The target is a hydrogenase maturation protease from Archaea, or possibly one domain of it.

Target sequence: MKSRLEKIAGKGKVYVLGLGNTDRADDGAGILVAESLKKHFPSNSFSEHDGVEGIVLDISEKKEISTILFVDAADLRLDPGSIVVVSKEDIREREITTHRVAVALLASLLKSNGKDSAVICIQPATIQFRGEISEPVAGAVNKLVRLLEEIMETRNRR

Starting binder sequence: SEERRRIKRIAKNNEIMARFVKKLIEEFEREDDEDYEDVIEFLKRLLKRLQERIERKREALRQ

Predicted starting complex, target first:
């Protein structure tokens, strides 16, 4: 997974945009990843709480070379806590949700302005309203935060 | 200049996206389904920001 993310990130700056809903257990995983990254990368880490549509437009207009990594919980029919990097070409499915429409439109806008993007999906165990994040998903969040910190450290420092 | 050409390209891309987003809003509103309220709200926020950025770029290009 790390080597695939490094290839996708290329040599430019990396932004992480966390999607989801923290009121629904594991559906908040992407937001938790992004909010954790803000501690060390406050200029490159954002969540739905920050208004991702405006942030993507801001990034799309910058001259810098950059890659945008969306983080979202998605049912991939895998074991809970599984992490999969999904190319923009493989974003397909039946359920119409704000996340899927948002990702497809924002990725298309980024591409038209010369930016790369990908989606990091975390397989949830539960998305029950007011449920707590499950142990396997909390583990996946921590693992992904550490991995993304390494990738961002080498790219966003200079 | 290169900067003016870049601004024109970004504005054009935003215009194309804005037209597509308008069409999506109309399609979802025709469904009249409460399950799509969040999607419609997102699309309207995106459209508003696209339109604001298009106008700012048109203003910049007049100078």

All structures and binding effects described here come from computation, not from measurement.

What happens when the binder changes from R to K at position 53? In the starting design, the first parent, this arginine on the second helix rests against target L57 and forms salt bridges with D58 and E61. The candidate is predicted to bind about as well, and the parent stays. Lysine loses the L57 contact but keeps the salt bridges, suggesting that positive charge matters most here.

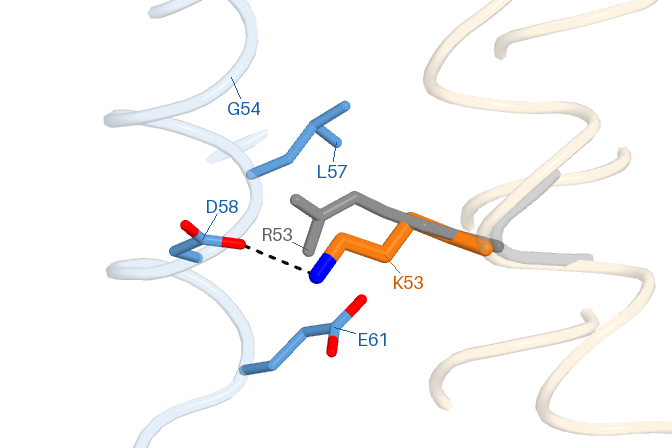
R to K at position 53 beside target G54, L57, D58 and E61, with the old side chain gray, the new one orange and target residues blue. In every panel, a dashed line is a polar contact in that particular model; some don't hold up in repeat predictions, and the text doesn't count them.

Does V to A at position 21 matter? This valine on the binder's first helix has no consistent target contact. The prediction is essentially unchanged, and the parent stays. Alanine makes no lasting contact either, which probably explains the indifference.

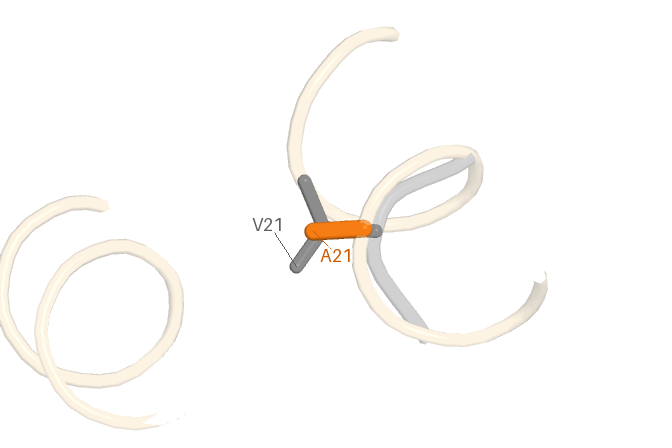
V to A at position 21, with no target residue near enough to draw.

What about L to I at position 46, where the binder's leucine leans on target L105? The candidate comes out behind in the prediction and is dropped. Isoleucine touches target E53 as well as L105, but at L105 the binder's V21 gains a contact while its L24 loses one. Branching close to the backbone may unsettle the local fit.

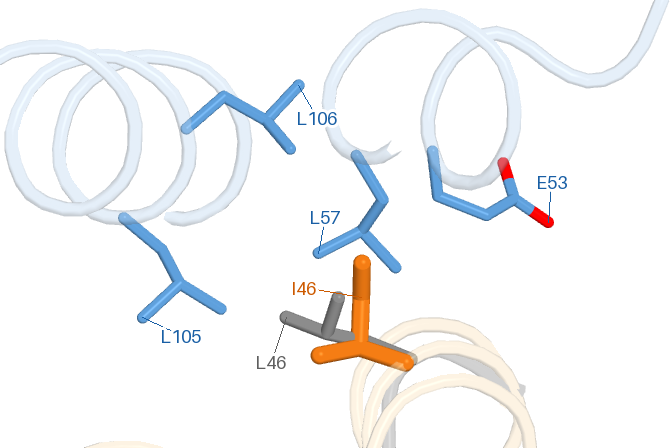
L to I at position 46, with target E53, L57, L105 and L106.

How does R to Q at position 6 fare? The binder's arginine hydrogen-bonds to the backbone of target E61 and lies along K63. The change is computed to be unfavorable and is not kept. Glutamine still touches K63, but the hydrogen bond disappears, as does the salt bridge from binder E3 to K63. Arginine's reach probably helps secure this end of the first helix.

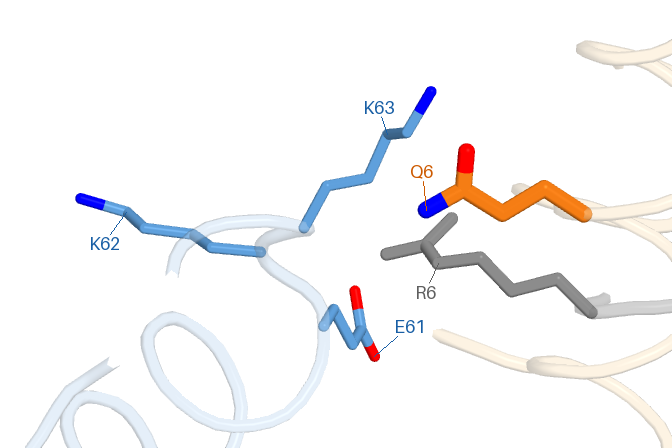
R to Q at position 6, with target E61, K62 and K63.

What follows from combining L to F at position 24, L to E at position 46 and R to N at position 49? Both binder leucines contact target L105, and the arginine sits against G54. The candidate is far less likely to bind, by the model, and is discarded. No reliable bound arrangement emerges. Placing a charge against a hydrophobic surface is a plausible cause, but the changes cannot be judged separately.

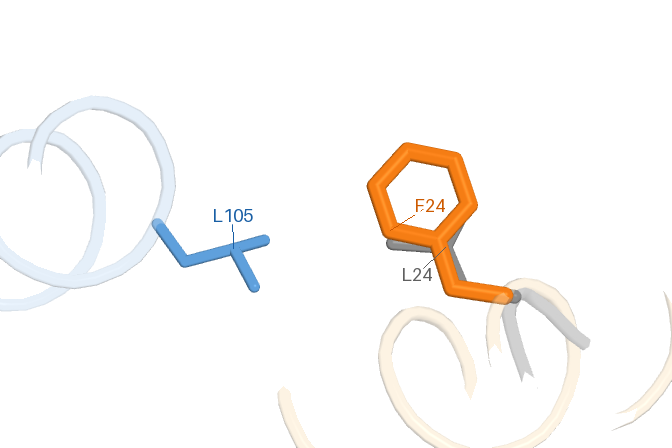
L to F at position 24 near target L105, with the candidate laid onto the parent's pose.

And L to S at position 46, R to T at position 49 and R to H at position 53 together? The original residues meet target L105, G54 and the L57, D58 and E61 cluster, respectively. This candidate falls far behind in the prediction and is set aside. The model cannot place it with confidence, perhaps because hydrophobic bulk and positive charge are removed at once.

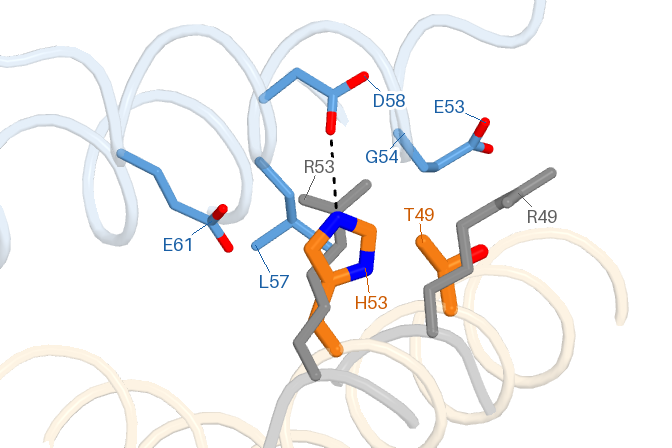
R to H at position 53 and R to T at position 49, with target E53, G54, L57, D58 and E61.

What does N to F at position 14 do? The asparagine, on the binder's first helix, only grazes target L57, E61 and L109. The candidate is predicted to bind better and becomes the parent. Phenylalanine settles against all of these and S60. Its broad ring likely covers hydrophobic surface that the small polar side chain left exposed.

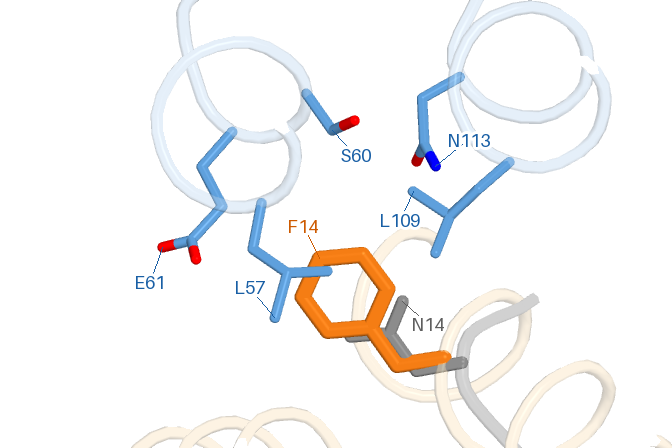
N to F at position 14, with target L57, S60, E61, L109 and N113.

Does D to E at position 38 make a difference? The binder's aspartate just brushes target T98. The candidate comes out level in the prediction, so the parent stays. Glutamate carries the same charge and makes the same faint contact.

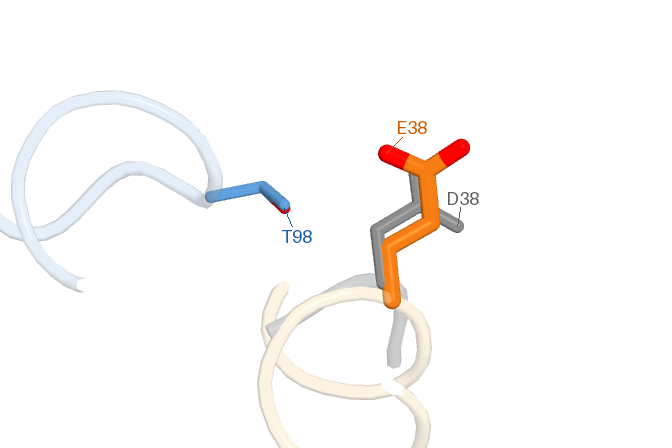
D to E at position 38, beside target T98.

How about F to Y at position 42, where the binder's ring lies against target A102 and L106? The model makes this candidate less likely to bind, and it is dropped. Tyrosine hydrogen-bonds to target E53 and touches T98 and A102, but leaves L106, while binder L50 loses target L57. The new hydrogen bond apparently does not repay the lost hydrophobic contact.

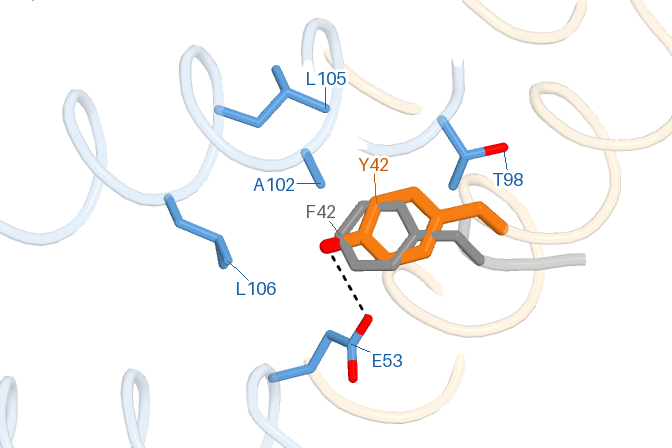
F to Y at position 42, with target E53, T98, A102, L105 and L106.

What is the effect of R to D at position 53? In this parent, the arginine bonds to the backbone of target G54, touches L57 and pairs with D58 and E61. The change is computed to be unfavorable and is not kept. Aspartate loses those interactions and puts negative charge near D58 and E61, where repulsion is likely. Binder R49 picks up a salt bridge to D58, which may soften the loss.

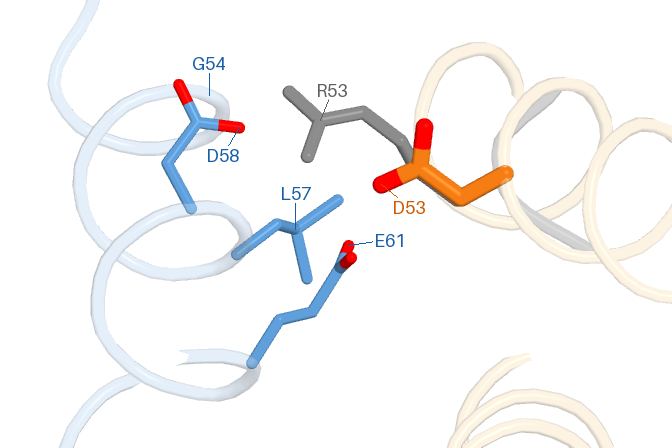
R to D at position 53, with target G54, L57, D58 and E61.

How does R to L at position 53 compare, replacing the same partner of target G54, L57, D58 and E61? The candidate is predicted to bind much worse than the parent, which stays. Leucine retains only L57, so hydrophobic contact seems no substitute for charge pairing. The contacts do not fully explain why it fares worse than aspartate, though no replacement salt bridge appears here.

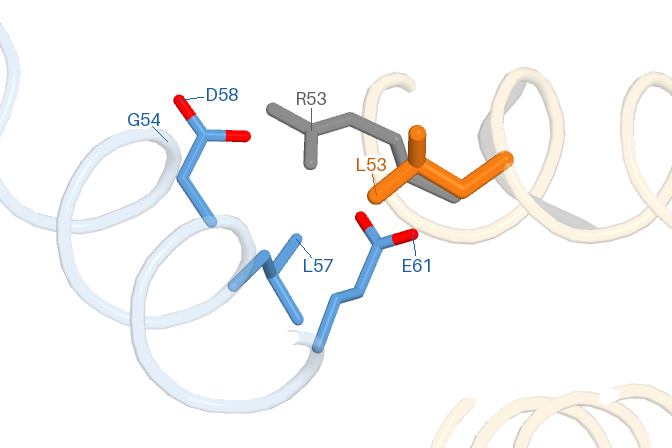
R to L at position 53, with target G54, L57, D58 and E61.

What comes of R to V at position 19, a binder site without a stable target contact? The change is computed to be roughly neutral, and the parent stays. Valine does not engage the target either, so this charge appears dispensable for the interface.

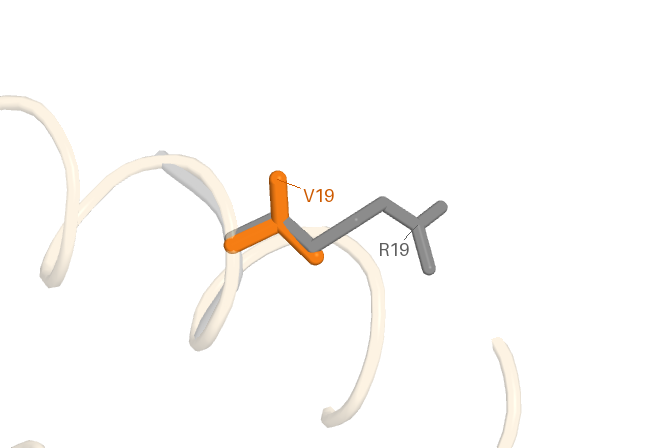
R to V at position 19, with no target residue within drawing range.

And K to R at position 12, where the binder's lysine has no regular target partner? The candidate is about as likely to bind, by the model, and is not adopted. Arginine preserves the charge and likewise finds no partner.

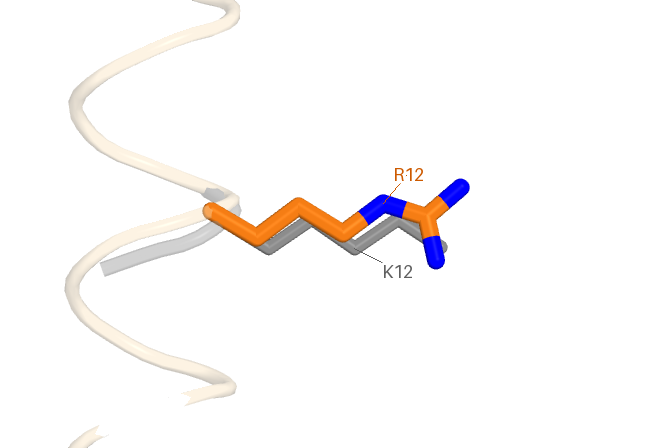
K to R at position 12, with no target residue close enough to show.

What happens with I to Y at position 10? The binder's isoleucine rests on target E61, one helical turn from binder F14. The candidate comes out far behind in the prediction and is discarded. Tyrosine keeps E61 and reaches target N113, but F14 loses its contact with S60. The larger ring may crowd its neighbor, although the contacts alone hardly explain so large a drop.

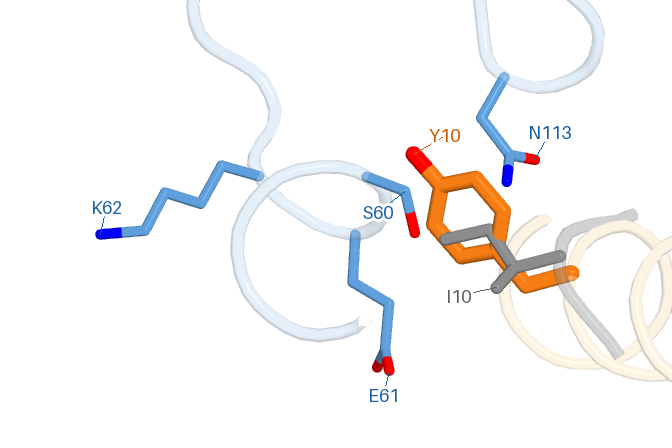
I to Y at position 10, with target S60, E61, K62 and N113.

How does a candidate fare with F to Y at position 14, D to E at position 38 and L to F at position 46? In the parent, F14 covers target L57, S60, E61 and L109, while D38 skims T98 and L46 now only grazes target E53. The combination comes out ahead in the prediction, and all three changes pass into the new parent. Y14 keeps L57, E61 and L109, adding hydrogen bonds to E61 and the L57 backbone. F46 reaches target E53, L106 and L109, while E38 has no lasting contact. Since the change at 38 was neutral alone, the gain probably comes from 14, 46 or both.

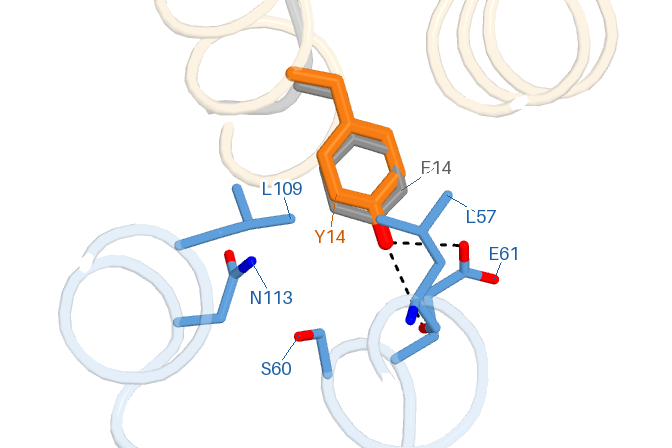
F to Y at position 14, with target L57, S60, E61, L109 and N113.

What about M to R at position 17, L to F at position 24 and R to K at position 49? Binder M17 lies against target L105 and L109, L24 touches L105, and R49 brushes target E53 and L57. Together the changes are computed to be unfavorable, and none is kept. R17 hydrogen-bonds to target S108 and S112 but leaves L105, while F24 and K49 contact what their predecessors did. Binder N13 loses its bond to target N113, and Y14 its bond to the L57 backbone. The new polar contacts may displace more useful ones, though no single change can be blamed.

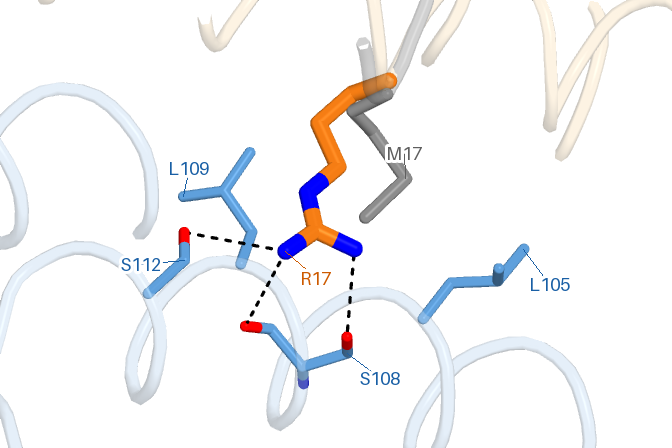
M to R at position 17, with target L105, S108, L109 and S112.

What does Y to I at position 14 do? The binder's tyrosine contacts target L57, E61 and L109, hydrogen-bonding to E61 and the L57 backbone. The candidate is far less likely to bind, by the model, so the parent stays. Isoleucine touches only L57, and binder F42 loses target L106. Hydrophobicity alone seems insufficient: spanning this site probably takes an aromatic ring.

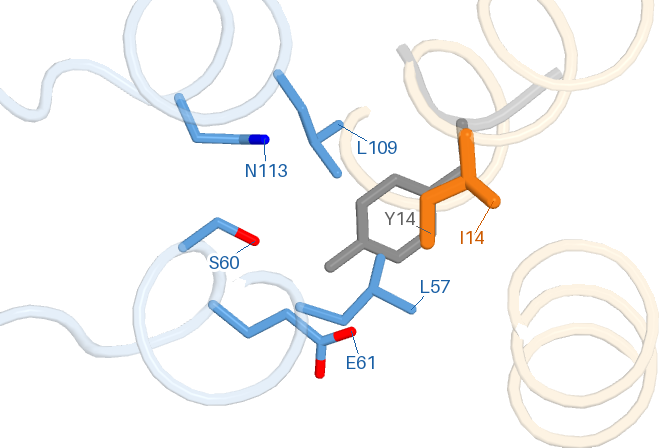
Y to I at position 14, with target L57, S60, E61, L109 and N113.

And F to V at position 42, replacing the binder's ring against target A102 and L106? This candidate is predicted to bind much worse and is dropped. Valine makes only glancing contact with target E53 and A102 and seems too short to fill the site. Like tyrosine here, it loses L106.

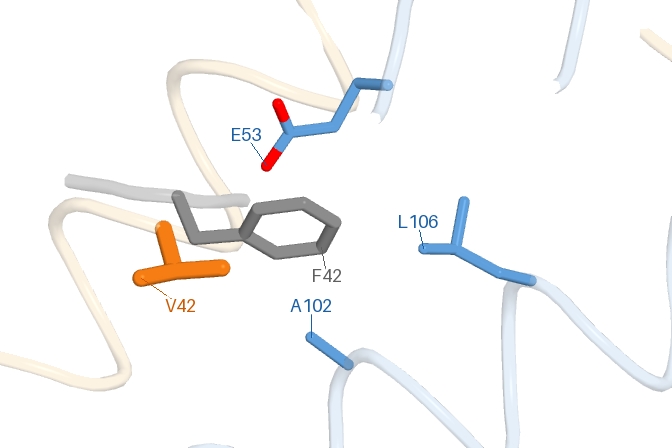
F to V at position 42, with target E53, A102 and L106.

The best design overall carries N to Y at position 14, D to E at position 38 and L to F at position 46. It is predicted to bind far better than the starting design, with a confidently modelled interface.

Final binder sequence: SEERRRIKRIAKNYEIMARFVKKLIEEFEREDDEDYEEVIEFLKRFLKRLQERIERKREALRQ

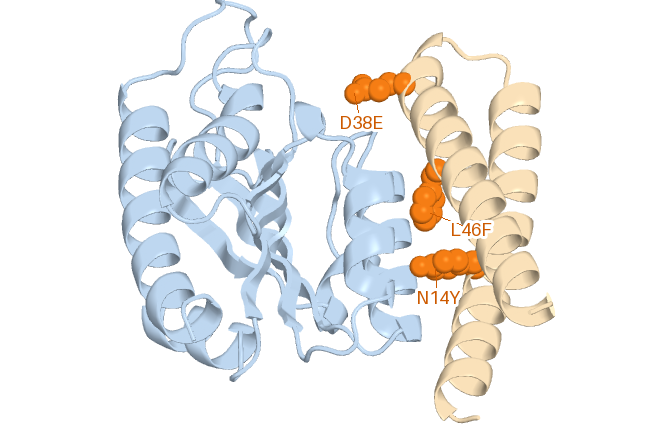
The final complex, with the target pale blue, the binder pale orange and side chains that differ from the start as orange spheres.

The predictions favor a binder that covers the target's hydrophobic helical surface and complements the charges beside it. Position 14 wants an aromatic ring across target L57, E61 and L109, and position 42 wants phenylalanine against A102 and L106. Phenylalanine also fits at 46, though its benefit is never isolated. Binder M17, F20 and L24 complete the cover over target L105, and V39 meets T98 and V101.

Position 53 favors arginine or lysine facing target D58 and E61, and position 6 favors arginine over glutamine for reaching the target backbone. Salt bridges from binder E3, R45 and K57 and hydrogen bonds from N13 also appear in the final model, but are not tested individually. Positions 12, 19, 21 and 38 tolerate the changes tried.

The predictions argue against aspartate or leucine at 53, tyrosine at 10, isoleucine at 14 or 46, and valine or tyrosine at 42. They also caution against gaining a hydrogen bond at the expense of contact with the target's leucines.